# A minibinder against a DUF985 domain-containing protein

A phenylalanine on a short helix of the target, a DUF985 domain-containing protein, lay between helices 2 and 5 of a 74-residue minibinder.

Target sequence: MIEKAKILGEKLGLEAHPEGGFYKETYRSKEVIIQGSLAANFEGERNCCTGIYFLLTSETFSAFHRIKQDEMWHFYQGSPLLLHTLGPAGDYRCTEIGADVINGQHPQFVVEAGTWFGATVKNPDDYSLVGCTVSPGFDFRDFELAKRESLIDLFPNHSKIISSLTRE

Starting binder: QSPEELERDLREFMKSGFFKPFMDIVDREVGANSREARRIRRNSGNPPGLLRVLSPSQRRLFEKMFDAYLQYLR

Here is the predicted structure of the unmutated complex.
């Protein structure tokens, strides 16, 4: 498990991500959307689209975060990934990102802009390799990593999952 | 966190792979060979000097990335 994930990370040139896990941006469109054509909450222009590889292992997690864009997840290989979302109505949902459509897994899934989300690897001692596409293109100005206490204040009924998927 | 610990953490952040995304954004905004990008790079080994030359929006981004880096180390 750890060696196979390490080999994959080296082969794909992955780097650590602030949320947890490892990523590499593989696509950033040259075309830009000027600020006046973006929603009012964006600062500056954005590339039209970005895409990454994202790798997560069972011993870690993607901490709760949100972005100003929609983010589409694509399953590639390994264990199904569990995508944990906290919706605007205060609801928690867990979506399986994986290849087994018949049994309710989603090979492709969109997290809508502004949704708090985090991720874990479903199977123990395993990894998940996925792709993420973001449009307008990803920019860390739009990224917000959750602070545990603040997120619990917003979703007091979900303090257990929030504590498990945030860093102090 | 002591001032000495904070400065050490800032120096390690600026050497880390977490600093590259910050500079990528600066380079896209102002141009990689611009006077502003060069000034920021000249201060990359000097945390107090760096923070003094960042624009308000660049400082907000820098602090966000640094906070994320610190959380990741935990």
């Amino acid at each position: 498990m750890i060696e196979k994930a390490k080999i994959l990370g080296e082969k794909l040139g992955l780097e650590a991500h602030p949320e947890g896990g490892f990523y590499k941006e593989t696509y950033r469109s040259k075309e830009v959307i000027i600020q006046g054509s973006l929603a009012a909450n964006f600062e500056g222009e954005r590339n039209c689209c970005t895409g990454i590889y994202f790798l997560l292992t069972s011993e870690t997690f993607s901490a709760f975060h949100r972005i100003k864009q929609d983010e589409m997840w694509h399953f590639y290989q390994g264990s199904p990934l569990l995508l944990h979302t906290l919706g605007p109505a205060g609801d928690y949902r867990c979506t399986e990102i994986g290849a087994d459509v018949i049994n309710g897994q989603h090979p492709q899934f969109v997290v809508e802009a502004g949704t708090w989300f985090g991720a874990t690897v479903k199977n123990p001692d395993d990894y998940s390799l996925v792709g993420c596409t973001v449009s307008p293109g990803f920019d860390f100005r739009d990224f917000e990593l959750a602070k545990r206490e603040s997120l619990i204040d917003l979703f007091p009924n979900h303090s257990k999952i929030i504590s498990s998927l945030t860093r102090e | 966190q002591s001032p000495e610990e904070l400065e050490r953490d800032l120096r390690e952040f600026m050497k880390s792979g977490f600093f590259k995304p910050f500079m990528d954004i600066v380079d896209r905004e102002v141009g990689a060979n611009s006077r502003e990008a060069r000034r920021i790079r000249r201060n990359s080994g000097n945390p107090p000097g760096l923070l003094r030359v960042l624009s308000p929006s660049q400082r907000r981004l820098f602090e966000k990335m640094f906070d994320a880096y610190l959380q990741y180390l935990r």

That residue, Phe140, was surrounded by binder Pro21, Ile25, Leu61 and Met65, while binder Lys64 hydrogen-bonded to the nearby target backbone. Binder Arg28, Glu29 and Arg60 formed salt bridges with target Asp139, Arg141 and Glu43, respectively.

All structures and judgments of binding here were computed, and none was measured. Each candidate was made from and compared with the reference, meaning the best design up to that point.

## Helices 2 and 5 around target Phe140 and Arg141

With E29P+Q71M, the design was expected to be a far weaker binder. Glu29, on binder helix 2, had rested against target Arg141 and paired with its charge, while Gln71 on helix 5 had met target Leu145. The candidate could not be placed reliably on the target, so its contacts were unknown. Proline removes the charge and can disrupt a helix, but the loss could not be assigned to either change alone.

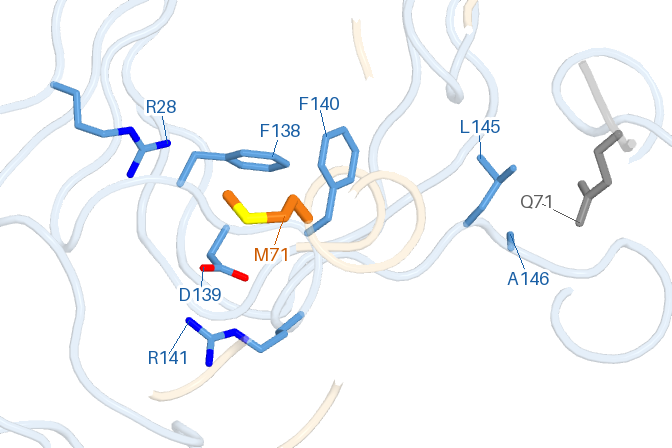
Q71M near target Leu145 and Ala146, with the candidate laid onto the reference pose, the old side chain in gray, the new one in orange and target residues in blue. Throughout, dashed lines are the polar contacts of just the one model drawn; only those that persist from model to model count as bonds in the text.

E29Y was expected to make a weaker binder. Tyrosine is neutral and could not reproduce the salt bridge between Glu29 and target Arg141. Losing that pairing was a plausible cost for both replacements at this position, although the binding geometry was again too uncertain to inspect.

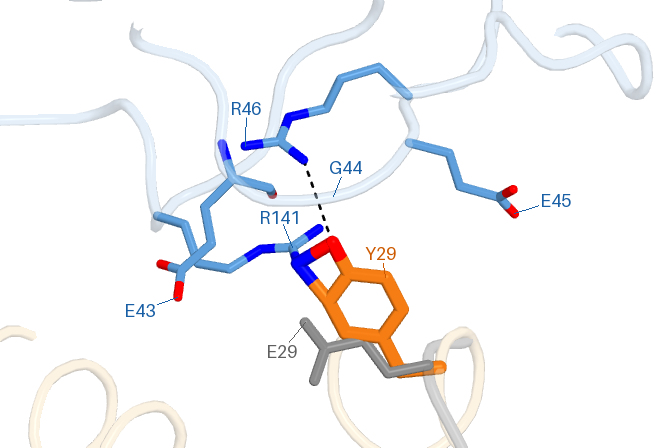
E29Y with target Arg141 and the stretch from Glu43 to Arg46.

The P21V candidate was also expected to bind more weakly. Pro21, on binder helix 2, had lain against target Phe140, in a common pairing of proline with an aromatic ring. Valine branches close to the backbone and may have fitted that space poorly, but no dependable model of the complex emerged.

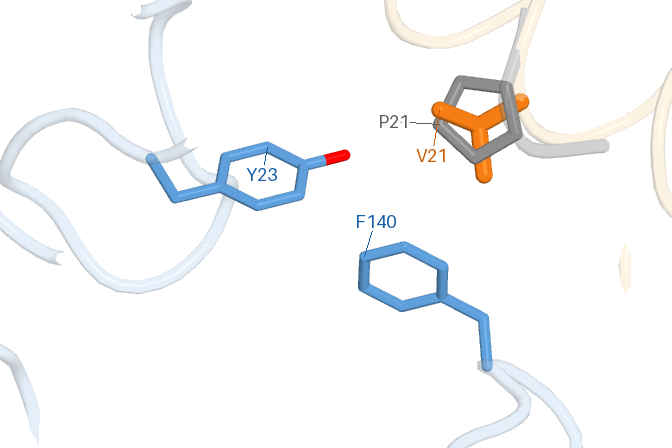
P21V beside target Tyr23 and Phe140.

A far weaker binder was expected from M65Q. Met65 had reached from binder helix 5 to target Phe140, and the candidate found no well-defined placement. Glutamine is about as long as methionine but ends in a polar amide, which suggested that the ring needed a nonpolar neighbour here. The starting design remained the reference.

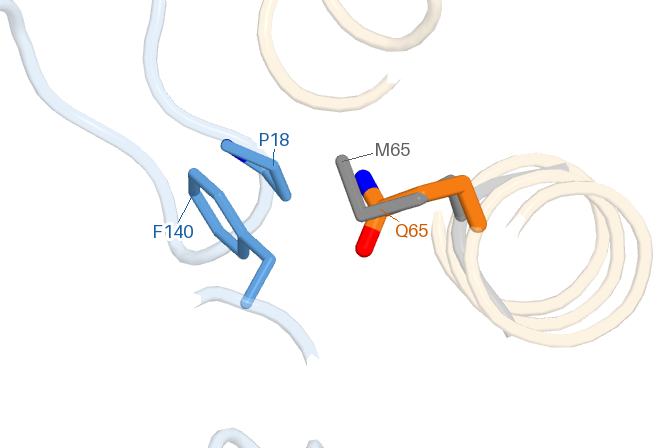
M65Q with target Pro18 and Phe140.

## Between target Pro18 and Phe140

With F18M+P21L, the design was expected to be a stronger binder. On binder helix 2, Phe18 had contacted target His17 and Pro18, whereas the flexible Met18 spanned Pro18 and Phe140. Leu21 gave up the proline's contact with Phe140 and only grazed target Tyr23. On helix 5, Tyr72 left target Ala16 for Pro18 and Arg167, and binder Leu73 also reached Pro18.

The pair may have let both helices settle better around target Pro18, though the share of each change was unresolved. Both were carried forward.

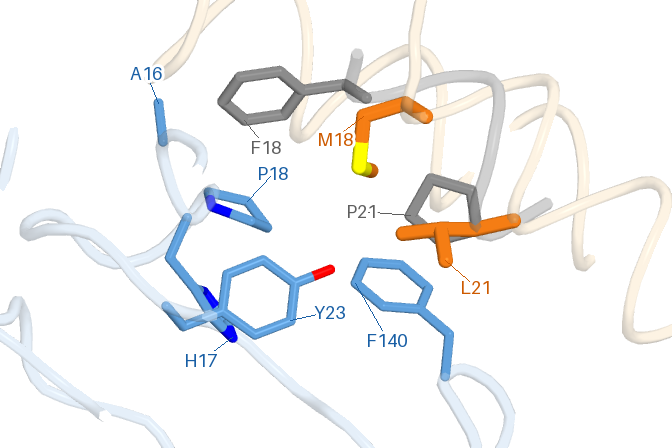
F18M+P21L among target His17, Pro18, Tyr23 and Phe140.

I25T+Y72M was expected to strengthen binding further, and this candidate became the reference. Ile25 on binder helix 2 had leaned on target Asp139, Phe140 and Arg141, which the smaller Thr25 only brushed. Tyr72 had contacted target Pro18, Leu145 and Arg167, of which Met72 kept Pro18. Binder Leu21 now reached target Phe140 as Met18 left it, and binder Leu73 lost Pro18.

A small polar residue may have suited the charged flanks of Phe140 and made room for Leu21. However, the thinner contacts did not clearly explain the gain, and neither change was tried alone.

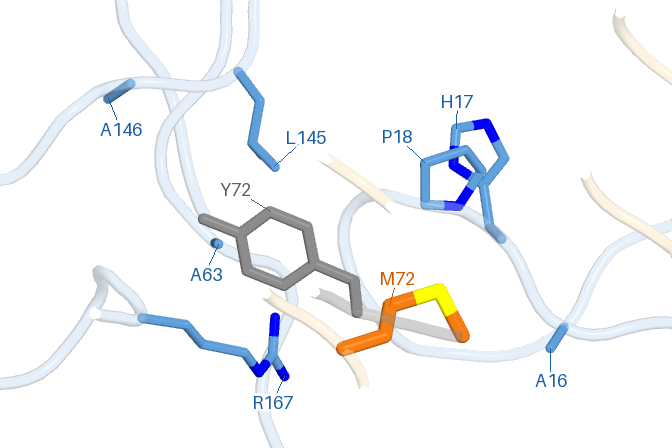
Y72M with target Pro18, Leu145 and Arg167.

## Along binder helix 5

For K64L+R74K, the expectation was a much weaker binder. Lys64 had hydrogen-bonded to the backbone of target Phe140, Arg141 and Phe143. Leucine has no side-chain donor and instead lay against target Phe143 and Leu145. At the binder's C-terminus, Arg74 had touched target Glu168, while Lys74 found no lasting partner.

The binder shifted, losing the salt bridge from its Arg60 to target Glu43 and the contacts of its Gln71 with Leu145 and Met72 with Pro18. New contacts from binder Met18 to target Ala16 and His17, and from binder Glu29 to Arg141, did not compensate. The missing hydrogen bonds were the likeliest cause, although K64L was not isolated. Neither change was kept.

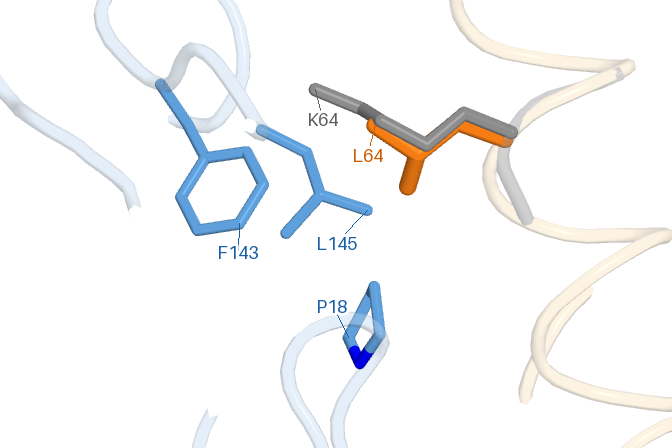
K64L near target Pro18, Phe143 and Leu145, with the old binder laid onto the new pose.

L73N was expected to leave binding about the same and was not adopted. Neither leucine nor asparagine, at the end of helix 5, held a consistent contact with the target, which probably explained the tolerance. Binder Lys64 gained some packing against target Phe143, without evident benefit.

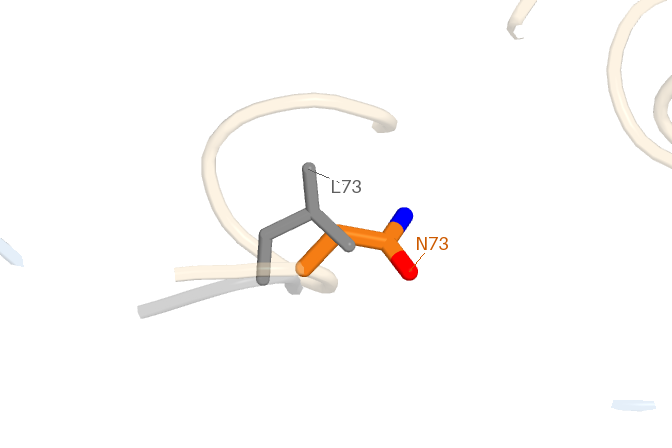
L73N, with no target residue close enough to be drawn.

## The flanks of target Phe140

The L61I candidate was expected to be a weaker binder. Leu61 on binder helix 5 had pressed against target Phe140, whereas Ile61 met Arg141. The two side chains are isomers, so moving the branch toward the backbone probably spoiled the fit to the ring. Elsewhere, binder Met72 gained target Gly20 and Arg167, and binder Gln71 lost target Leu145. Leucine stayed.

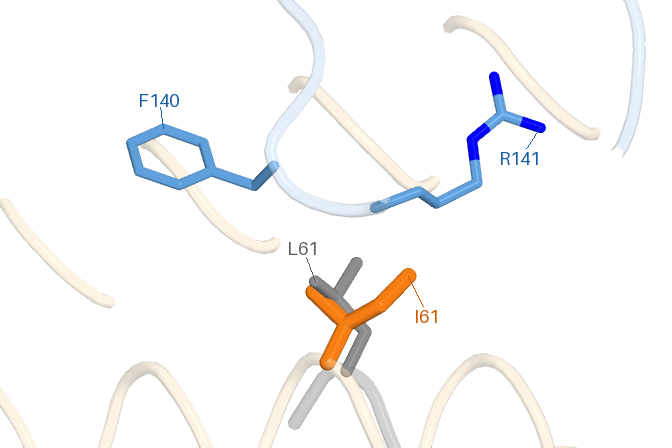
L61I beside target Phe140 and Arg141.

A binder of similar strength was expected from L21F. Phe21 kept the leucine's contact with target Phe140 and added Tyr23, while binder Met72 picked up target His17. There appeared to be room for an aromatic ring on this part of helix 2 but little to gain from it, and the reference retained Leu21.

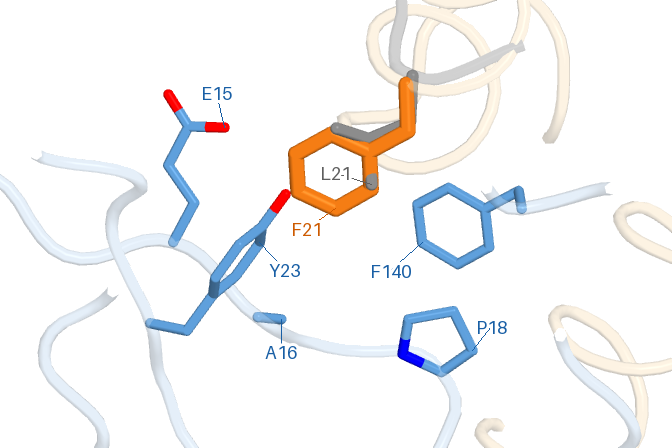
L21F with target Pro18, Tyr23 and Phe140.

## The surface of target Phe143 and Leu145

A68I was expected to make a stronger binder. Ala68 on binder helix 5 had only skimmed target Pro18 and Leu145, while Ile68 sat against both and also reached Phe143. The larger hydrocarbon side chain probably covered nonpolar surface that a methyl group had left open. The change entered the reference.

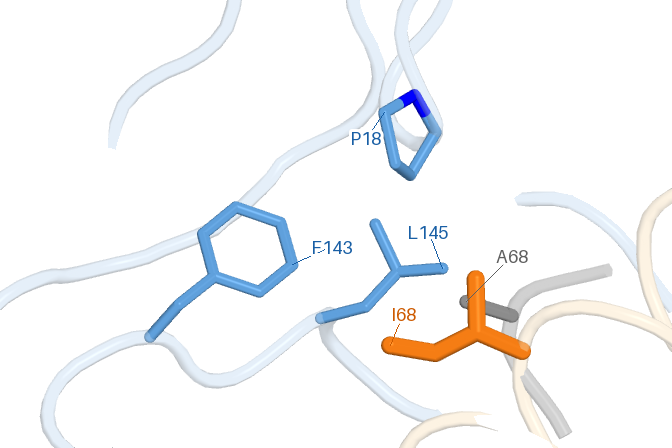
A68I among target Pro18, Phe143 and Leu145.

## Binder helix 3 and the rim at target Arg167

With R38A, the design was expected to bind about as well as before. Position 38 lay on binder helix 3, where neither arginine nor alanine engaged the target steadily, so its charge seemed to matter little to the interface. Arg38 was retained.

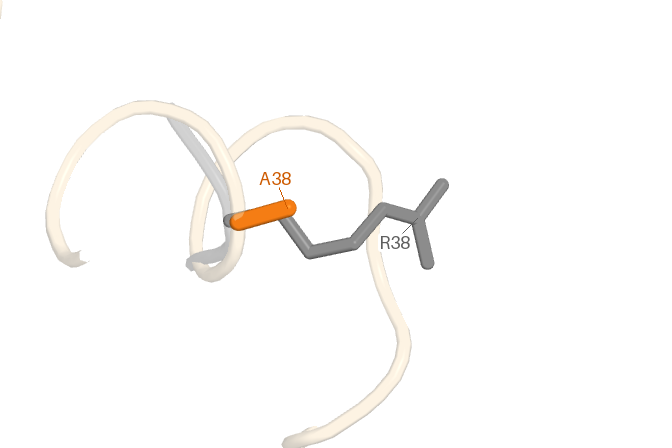
R38A, with no target residue near enough to appear.

The Q71V candidate was expected to be a stronger binder, and it replaced the reference. Gln71 on binder helix 5 had made glancing contacts with target Leu145, Ala146, Lys147 and Arg167, whereas Val71 settled against Arg167. A compact nonpolar group may have fitted this rim better than a long, flexible amide. The contacts explained the gain only partly, since binder Leu21 lost a contact with target Pro18 and binder Asp67 lost a salt bridge to target Lys147.

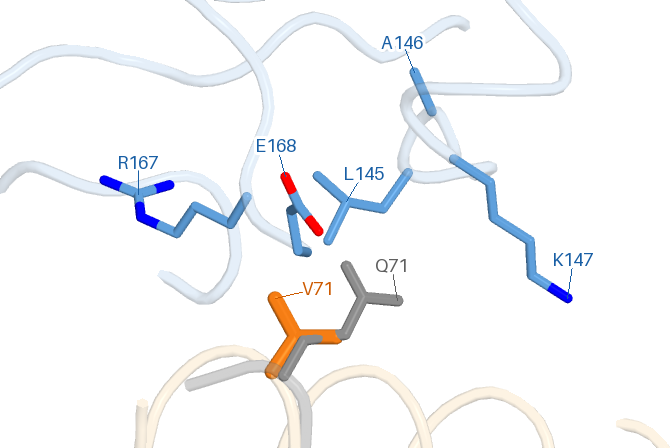
Q71V with target Leu145, Lys147 and Arg167.

At the same position, V71Y was expected to weaken binding. Tyrosine kept the valine's contact with target Arg167, hydrogen-bonded to that residue's backbone and reached Leu145. Across the interface, however, binder Arg28 lost its salt bridge to target Asp139. Accommodating the large ring may have eased the binder away from that pairing, so the local gains did not pay. Val71 stayed.

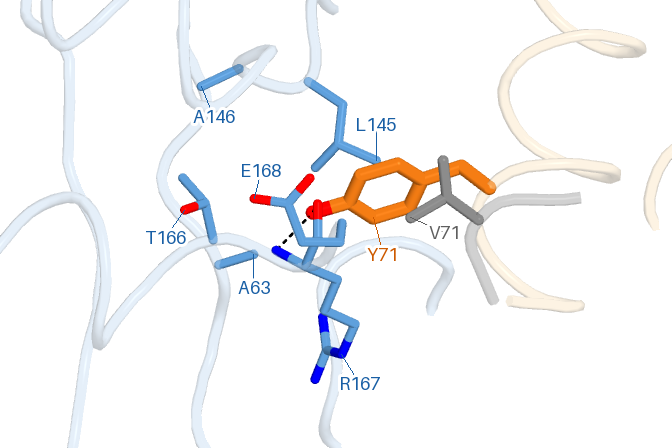
V71Y with target Leu145, Thr166 and Arg167.

## The nonpolar centre from target Phe140 to Leu145

I68E was expected to produce a far weaker binder. Like isoleucine, the glutamate lay against target Phe143 and Leu145, and it added a hydrogen bond to the Leu145 backbone. Binder Lys64, meanwhile, lost its hydrogen bond to the backbone of target Arg141. Stripping water from a carboxylate on this nonpolar patch probably cost more than the new bond returned, and the charge may also have diverted Lys64, a helical turn away. The change was dropped.

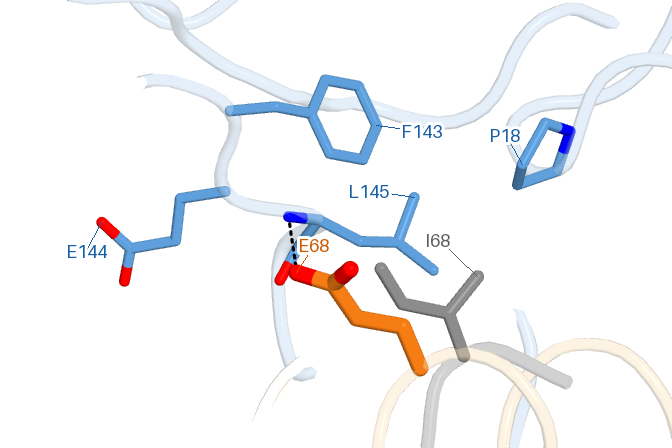
I68E beside target Pro18, Phe143, Glu144 and Leu145.

Restoring the starting residue with L21P was expected to give a weaker binder. Both leucine and proline contacted target Phe140, but with proline, binder Met72 moved from target Pro18 to Arg167. Proline may have altered helix 2 enough to reseat its neighbour. This single change supported a contribution from Leu21 itself, at least in this background, and leucine was kept.

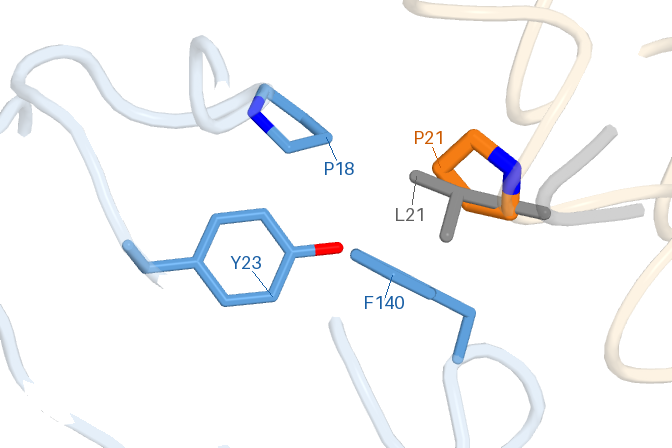
L21P with target Pro18, Tyr23 and Phe140.

## The whole interface

The best design was the Q71V candidate, which carried F18M+P21L+I25T+A68I+Q71V+Y72M. It was expected to be a far stronger binder than the starting design, and its interface was predicted with confidence.

Final binder: QSPEELERDLREFMKSGMFKLFMDTVDREVGANSREARRIRRNSGNPPGLLRVLSPSQRRLFEKMFDIYLVMLR

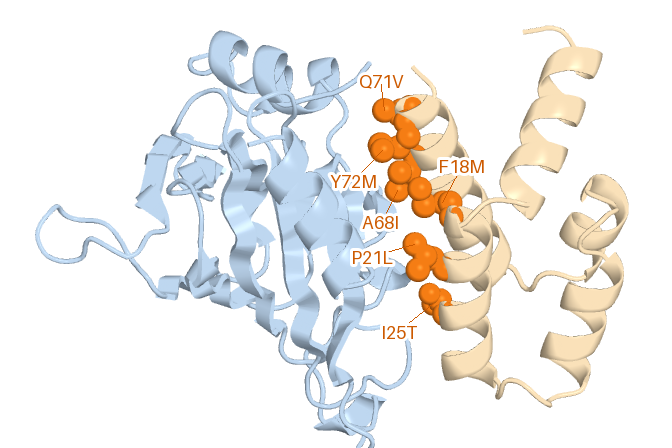
The final complex, with the target in pale blue, the binder in pale orange and side chains that differ from the start as orange spheres.

The predictions favored nonpolar side chains around target Phe140, supplied by binder Leu21, Leu61 and Met65. Shape mattered as well: phenylalanine matched leucine at 21, but valine or proline there, isoleucine at 61 and glutamine at 65 were disfavored. Target Phe143 and Leu145 were best covered by a substantial hydrophobic residue, Ile68, and target Arg167 by a compact one, Val71. Binder Met18 and Met72 met target Pro18, and binder Thr25 met Arg141, though each arrived as part of a paired change.

Around this core, the favored design kept binder Lys64 as a hydrogen-bond donor to the target backbone, with salt bridges from binder Arg28 to target Asp139 and binder Arg60 to target Glu43. Binder Glu29 was best left in place, while positions 38 and 73 tolerated the changes tried. Overall, the predictions favored avoiding polar or acidic replacements in the nonpolar centre, excess bulk at position 71, and added packing that came at the expense of established hydrogen bonds and salt bridges.